# Side-chain replacements in an antibody Fv directed at a flavodoxin-like protein

The starting design is an antibody Fv whose heavy chain (HC) rests mainly against a helix of its target, a flavodoxin-like domain-containing protein from *Dialister micraerophilus*. The light chain (LC) and CDR-H3 cover the preceding loop and strand.

Target: MANKENLIIYYSYSGNTRYVAEILQNTIGGTLASIRLEDKYPEDKEAMFIRTQKEINENCLPHLKTFPVNIYEYKKIFIGTPVWWYSASPPMKRFLKQFDFSNKLIFPFITNEKSTGHAMNDIISAIRDGTIKTGLTVRFSENRLLTPKMYIKTWAKRAMETEM

Starting design: VH: EVQLVQSGAEVKKPGSSVKVSCKASGGIFKESALSWVRQAPGQGLEWMGVIYFIFDVTNYAQKFQGRVTITADESTSTAYMELSSLRSEDTAVYYCARSEIQDPYFDSWGQGTLVTVSS VL: NFMLTQPHSVSESPGKTVTISCTRSSGNIRSYVVQWYQQRPGSAPTTVIYEDNKRPSGVPDRFSGSIDSSSNSASLTISGLKTEDEADYYCQSTDNGLDDTVFGGGTKLTVL

Here is the predicted structure of the unmutated complex.
Amino acid sequence: MANKENLIIYYSYSGNTRYVAEILQNTIGGTLASIRLEDKYPEDKEAMFIRTQKEINENCLPHLKTFPVNIYEYKKIFIGTPVWWYSASPPMKRFLKQFDFSNKLIFPFITNEKSTGHAMNDIISAIRDGTIKTGLTVRFSENRLLTPKMYIKTWAKRAMETEM
Amino acid sequence: EVQLVQSGAEVKKPGSSVKVSCKASGGIFKESALSWVRQAPGQGLEWMGVIYFIFDVTNYAQKFQGRVTITADESTSTAYMELSSLRSEDTAVYYCARSEIQDPYFDSWGQGTLVTVSS
Amino acid sequence: NFMLTQPHSVSESPGKTVTISCTRSSGNIRSYVVQWYQQRPGSAPTTVIYEDNKRPSGVPDRFSGSIDSSSNSASLTISGLKTEDEADYYCQSTDNGLDDTVFGGGTKLTVL
Repeated sequence: MANKENLIIYYSYSGNTRYVAEILQNTIGGTLASIRLEDKYPEDKEAMFIRTQKEINENCLPHLKTFPVNIYEYKKIFIGTPVWWYSASPPMKRFLKQFDFSNKLIFPFITNEKSTGHAMNDIISAIRDGTIKTGLTVRFSENRLLTPKMYIKTWAKRAMETEM
Repeated sequence: EVQLVQSGAEVKKPGSSVKVSCKASGGIFKESALSWVRQAPGQGLEWMGVIYFIFDVTNYAQKFQGRVTITADESTSTAYMELSSLRSEDTAVYYCARSEIQDPYFDSWGQGTLVTVSS
Repeated sequence: NFMLTQPHSVSESPGKTVTISCTRSSGNIRSYVVQWYQQRPGSAPTTVIYEDNKRPSGVPDRFSGSIDSSSNSASLTISGLKTEDEADYYCQSTDNGLDDTVFGGGTKLTVL
């Protein structure tokens, strides 16, 4: 039986998704844990775009470092990813395949600069054995938060009021 | 396109309250927000506060905290701004202004409502 | 809290180019977004620039926006001035996540 309340899981390349995860942690508390790749994406943006586009188009997902947190210990899981190429990020797609979310409440969030595409549906489709609640879309422009912080905080507080 | 139509001009005495309405002709969408912005004669624009319809949550400028109340009635697609304890300095045109929550600008403005506070 | 400072007035002849500045008093202006609104006498404001340099549909491309980090300022530039451009112009920005909206003091543009 889970005896901890919140786990906030995210993947972030540019820092946008981490910033949202930190707002969530500051608002509702809980454990913050990042998804990390065995083989990091290049810092060169062009190389990163080429690699991620190939990964998404070919469904060739990167390998991840061992996740440092036991998901079984938590009741509520907040899961966040940037939107890349209209999709959830390849690290998030890999992560969702590795874990069982049975008996968890799942609160997905995505960060985007343009279109959200099918990224939220990617997360929902990958989680067959959890209870998925209303997600959050957070918009940035050139690494600047456009979505009001009050909107993000209110979503998080409403998630804390939610039961199975 | 959303069109915002506000209630008519009002003349009020100091110490009283005013309630200005703003009706959205295209309806109020859950993923939008409505701000109130005022403009005293010959002066600039001053943001007063906002309501986010999906959560029915408000945020007010510090200057107006405790005097302003922003509400909405989804059944009539109408938002309201009530300003209490009126002073002569509250004489202004009051605008409602709409934004999509994810967009950082006001994409529609009401025609404005003149509120005159005089003895 | 921060302020946005604009010149009180600017003027220029039809066909010419004018630039209106908007200086942020604290915080790096590049960390926040800037909008510009046009207000003709007796009318509600309308958006001419959002997110620093983007134009809403229907705004002509002679309206442009830019940011200068060295002066901590935004600029609205109007080229090919027309008499209908005569209006008050306001910049607008925020502090942290759009929760606190601030307008500049406004600039009266005269086209002579």

Numbering is sequential along each chain; binder residues carry HC or LC, and unprefixed residues belong to the target. In CDR-H2, HC Phe55 lies against Tyr151, Thr154, Trp155 and Arg158. Beside this largely nonpolar patch, Arg139 forms salt bridges with HC Asp103 and LC Glu51, while Arg144 pairs with LC Asp52.

Each round modifies the best design so far, the incumbent. All structures and outcomes described here are computed predictions, plausible but untested by experiment.

## Round 1: LC Ser31Tyr + LC Asp52Asn

In terms of predicted binding, LC Ser31Tyr + LC Asp52Asn makes the binder far inferior to the incumbent. LC Ser31, in CDR-L1, only grazes Arg144, whereas LC Asp52, in CDR-L2, forms a salt bridge with it. The variant cannot be placed reliably on the target. Loss of the charge may be responsible, but so may the bulky tyrosine.

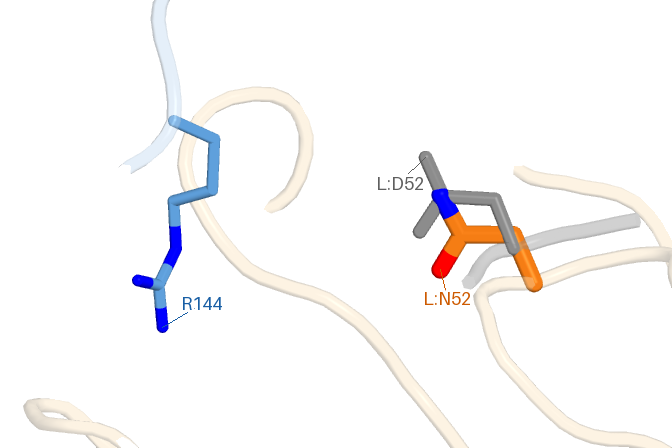
LC Asp52Asn beside Arg144, with the old side chain gray, the new one orange and the target blue. Here and below, any dashes link polar atoms that lie close in one sampled model; the text goes by what most predictions agree on, which may be fewer bonds.

## Round 2: LC Asp52Tyr

Against the target, the LC Asp52Tyr variant is predicted to perform far worse than the incumbent. No dependable binding geometry emerges. Although the aspartate sits near the like-charged Glu142, its pairing with Arg144 apparently outweighs that repulsion, and neutral tyrosine cannot supply the charge.

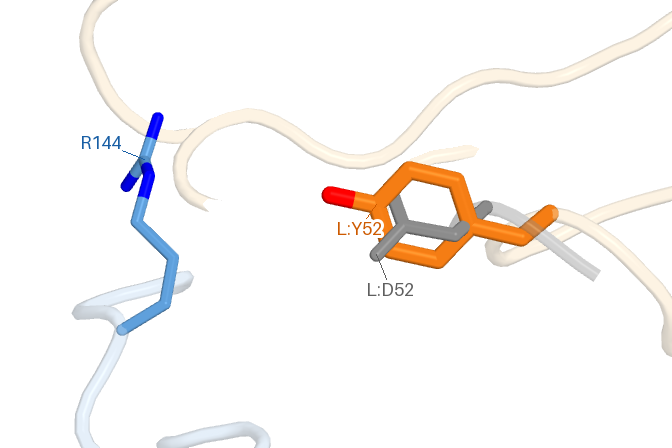
LC Asp52Tyr beside target Arg144.

## Round 3: LC Val33Ala

Swapped into the incumbent, LC Val33Ala is expected to impair binding severely. The CDR-L1 valine rests against Arg144 and Leu146, and the alanine variant has no well-defined position on the target. Trimming the branched side chain probably leaves Leu146 poorly covered.

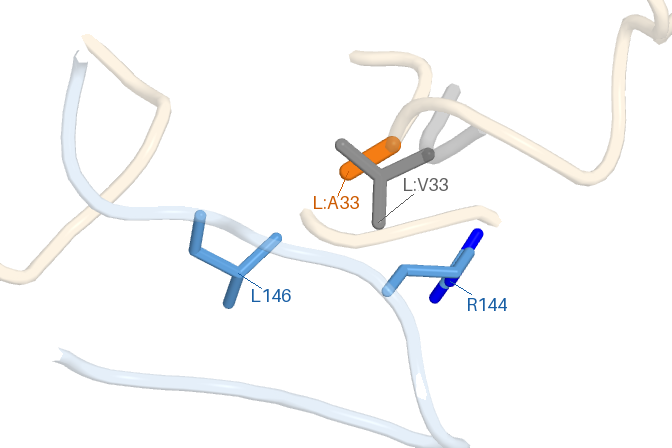
LC Val33Ala with target Arg144 and Leu146.

## Round 4: HC Gln102Glu

When HC Gln102Glu is modeled, the complex is greatly destabilized. The CDR-H3 glutamine lies along Arg139 and hydrogen-bonds to Thr147 and the Thr137 backbone. Glutamate has a similar shape but is charged and lacks a side-chain hydrogen-bond donor, which may explain the loss, although the variant's placement is too uncertain to tell.

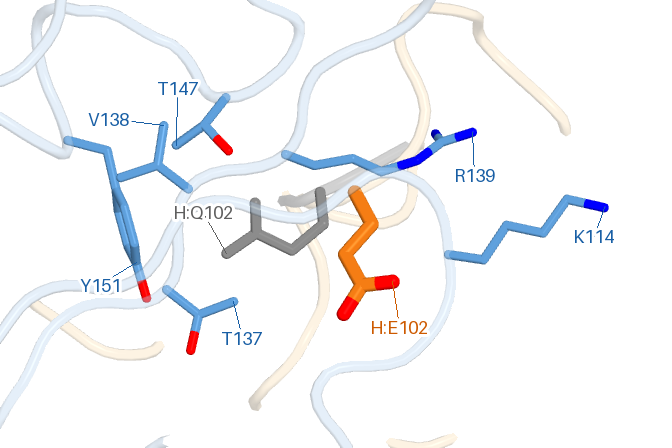
HC Gln102Glu among target residues including Thr137, Arg139 and Thr147.

## Round 5: HC Pro104Glu + LC Asn96Asp

HC Pro104Glu + LC Asn96Asp makes the binder far inferior to the incumbent in computed binding. The CDR-H3 proline contacts Leu146, and the CDR-L3 asparagine contacts Lys149. The variant yields no trustworthy arrangement. A carboxylate may be unwelcome against leucine, and removing proline may loosen the loop, but the two replacements' effects cannot be separated.

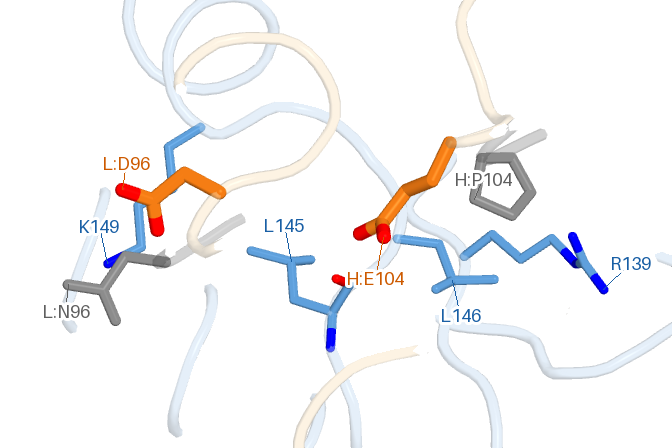
HC Pro104Glu + LC Asn96Asp laid onto the incumbent's pose, near target Arg139, Leu146 and Lys149.

## Round 6: HC Gln102Asn

The HC Gln102Asn variant is predicted to perform better against the target than the incumbent. The shorter amide retains the Thr147 hydrogen bond and the Arg139 contact. It gives up the bond to Thr137, while its own backbone now bonds to Arg139; elsewhere, LC Glu51 loses contact with Leu146. Asparagine may let CDR-H3 settle more favorably against the strand without adding charge. The replacement is carried forward.

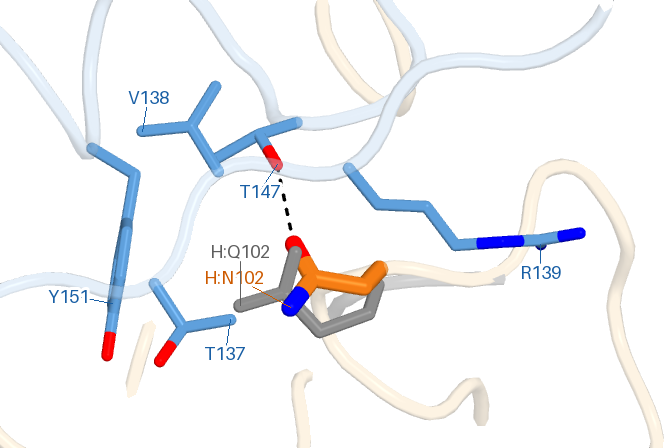
HC Gln102Asn with target Thr137, Arg139 and Thr147.

## Round 7: LC Glu51Asp

Introduced into the incumbent, LC Glu51Asp sharply impairs predicted binding. Both acids form a salt bridge from CDR-L2 to Arg139, but only glutamate also hydrogen-bonds to Ser141. Charge alone therefore seems insufficient here, with the extra methylene supplying necessary reach.

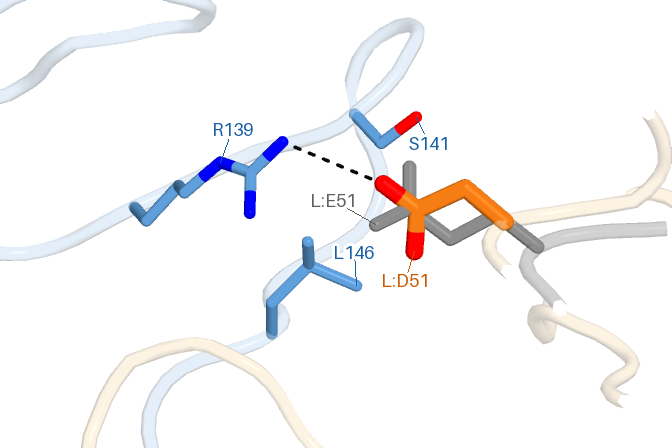
LC Glu51Asp with target Arg139, Ser141 and Leu146.

## Round 8: HC Tyr52Leu + LC Arg30Gly

When HC Tyr52Leu + LC Arg30Gly is modeled, the complex is stabilized. In the incumbent, the CDR-H2 tyrosine touches Pro148, Met150 and Tyr151; leucine keeps Met150 and Tyr151. HC Ile101 and LC Asp99 now meet Pro148, and LC Asn96 gains a hydrogen bond to Lys149. LC position 30, in CDR-L1, only brushes Arg144 before and after.

The smaller leucine may let neighboring loops close in, while glycine removes a positive charge near Arg144. Neither can be credited alone, and both join the incumbent.

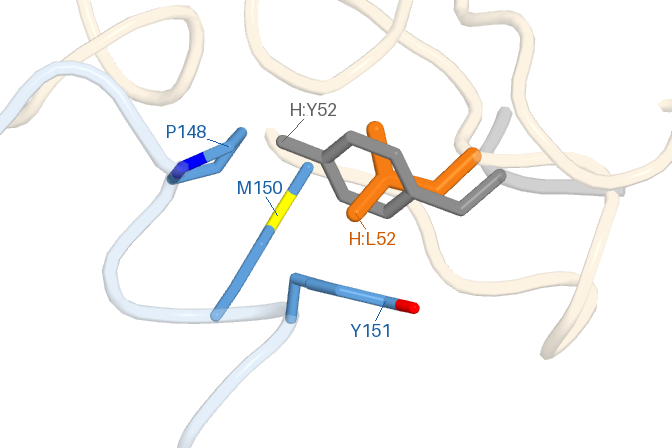
HC Tyr52Leu with target Pro148, Met150 and Tyr151.

## Round 9: LC Val33Met

In terms of expected binding, LC Val33Met makes the binder inferior to the incumbent. Methionine preserves the Arg144 and Leu146 contacts and also reaches Ser141, so lost contacts do not explain the decline. Taken with the alanine result, this suggests a space suited to valine's compact, branched shape.

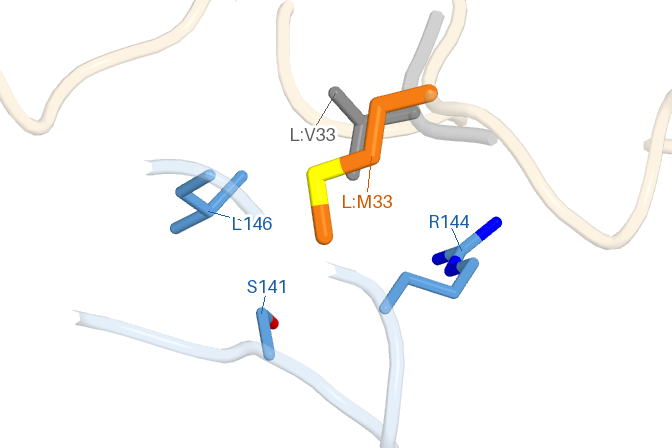
LC Val33Met with target Ser141, Arg144 and Leu146.

## Round 10: LC Asp99Thr

The LC Asp99Thr variant is predicted to perform on par with the incumbent. The CDR-L3 aspartate touches Pro148, Lys149 and Met150 and hydrogen-bonds to the backbone of Lys149 and Met150. Threonine keeps only the Pro148 contact, and the bond from LC Asn96 to Lys149 also disappears. These polar interactions may scarcely repay the cost of displacing water. The incumbent is retained.

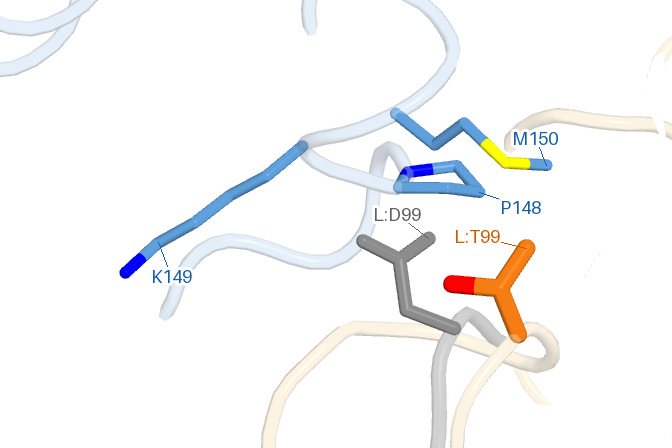
LC Asp99Thr with target Pro148, Lys149 and Met150.

## Round 11: LC Tyr32Phe

Swapped into the incumbent, LC Tyr32Phe leaves predicted binding essentially unaltered. The CDR-L1 tyrosine bonds to Arg144 through its backbone, whereas phenylalanine makes only marginal contact. Neither that bond nor the hydroxyl appears decisive, and tyrosine stays.

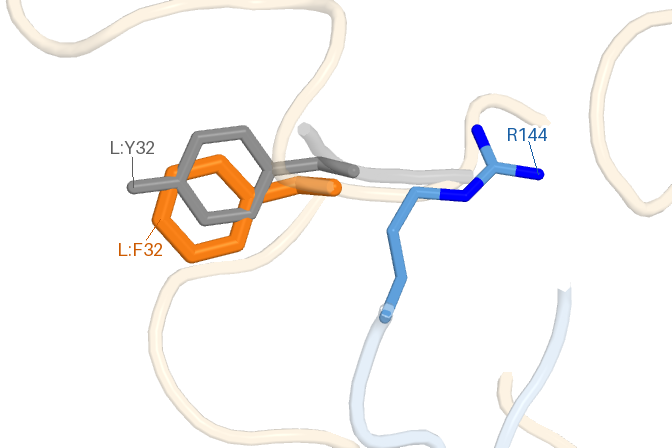
LC Tyr32Phe beside target Arg144.

## Round 12: HC Ile101Trp

With HC Ile101Trp, the modeled complex is destabilized. The CDR-H3 isoleucine fits against Pro148 and Tyr151. Tryptophan keeps Tyr151 but exchanges Pro148 for Thr147, and HC Asn59 loses its contact with Met150. The large indole probably disturbs the surrounding fit.

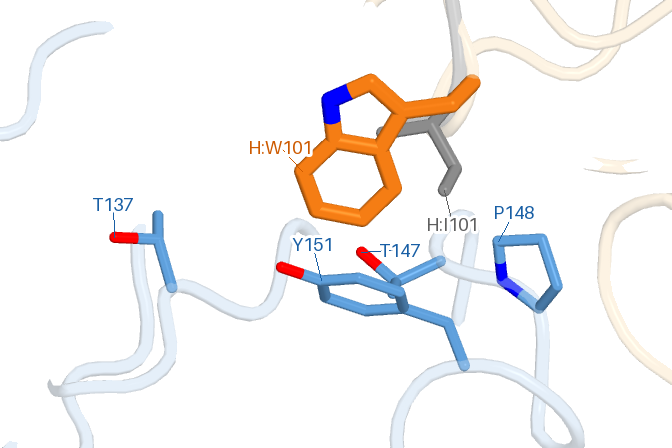
HC Ile101Trp with target Thr147, Pro148 and Tyr151.

## Round 13: HC Asn102Glu + LC Thr101Trp

HC Asn102Glu + LC Thr101Trp makes the binder far inferior to the incumbent in predicted binding. Glutamate touches Thr137 and Arg139 but lacks asparagine's hydrogen bonds to Arg139 and Thr147. In CDR-L3, tryptophan reaches Pro148 and Met150, where threonine has no persistent contact.

HC Val57 gains Thr154, but HC Ile101 leaves Tyr151, and hydrogen bonds from LC Glu51 to Ser141 and from LC Asp99 to the Lys149 backbone disappear. Round 4 casts suspicion on the glutamate, although the tryptophan may contribute.

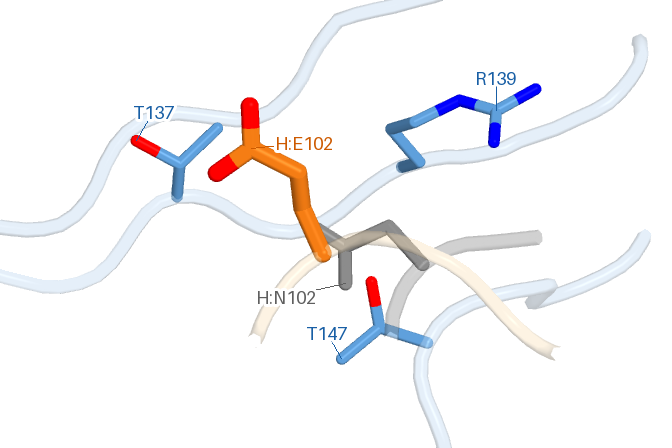
HC Asn102Glu with target Thr137, Arg139 and Thr147.

## Round 14: LC Asp99Asn

Against the target, the LC Asp99Asn variant is expected to perform about as well as the incumbent. Asparagine retains only the Met150 contact, losing Pro148, Lys149 and the backbone hydrogen bonds. As with threonine, the charge and its bonds seem dispensable. The replacement is not adopted.

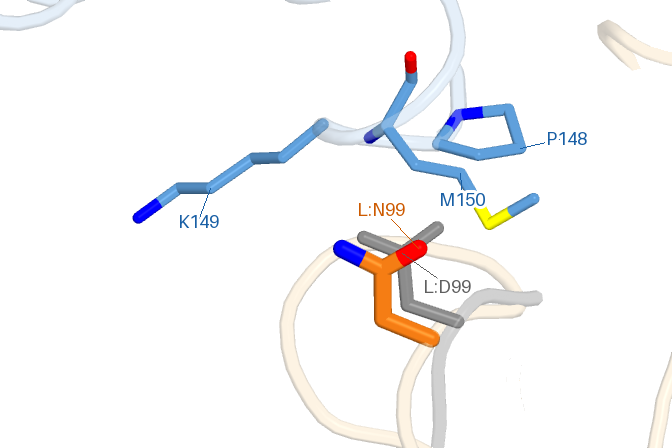
LC Asp99Asn with target Pro148, Lys149 and Met150.

## Round 15: HC Ile101Leu + HC Asn102Gln

Placed in the incumbent, HC Ile101Leu + HC Asn102Gln does not appreciably alter computed binding. Leucine keeps Tyr151 but loses Pro148. Glutamine regains its bond to the Thr137 backbone while preserving those to Arg139 and Thr147. Asparagine's earlier advantage may thus depend on its surroundings, or leucine may offset its removal. The incumbent stands.

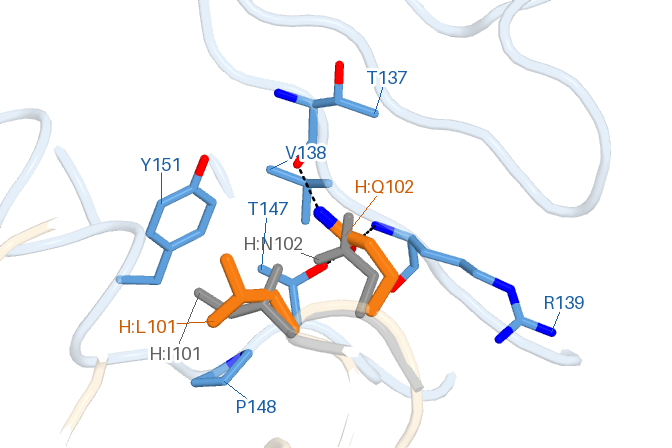
HC Ile101Leu + HC Asn102Gln with target Thr137, Arg139, Thr147, Pro148 and Tyr151.

## HC Tyr52Leu + HC Gln102Asn + LC Arg30Gly

The best design overall is that of round 8, which carries these three replacements and is predicted to bind far better than the starting design, with a confidently modeled interface.

Final design: VH: EVQLVQSGAEVKKPGSSVKVSCKASGGIFKESALSWVRQAPGQGLEWMGVILFIFDVTNYAQKFQGRVTITADESTSTAYMELSSLRSEDTAVYYCARSEINDPYFDSWGQGTLVTVSS VL: NFMLTQPHSVSESPGKTVTISCTRSSGNIGSYVVQWYQQRPGSAPTTVIYEDNKRPSGVPDRFSGSIDSSSNSASLTISGLKTEDEADYYCQSTDNGLDDTVFGGGTKLTVL

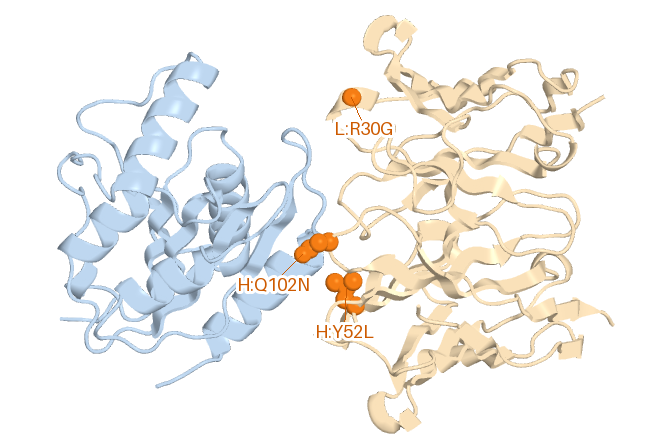
The final complex, with the target pale blue, the binder pale orange and the side chains that differ from the start as orange spheres.

The predictions favor nonpolar coverage of Pro148 and the target helix by HC Leu52, HC Ile54, HC Phe55, HC Val57 and a medium-sized aliphatic residue at HC position 101. Leu146 is best served by compact LC Val33, alongside HC Pro104. Around the target arginines, they favor precisely placed acids: LC Glu51, long enough for both Arg139 and Ser141, LC Asp52 for Arg144, and HC Asp103 for Arg139. The roles of HC positions 54, 55, 57 and 103 rest on modeled contacts alone, and HC Pro104 is changed only in combination.

At HC position 102, the predictions favor a neutral amide that bonds to Thr147, while LC positions 32 and 99 tolerate the modest replacements tried. They disfavor glutamate at HC position 102 despite the nearby arginine, a bulky ring at HC position 101, shrinking or lengthening LC Val33, shortening LC Glu51, and removing the charge of LC Asp52.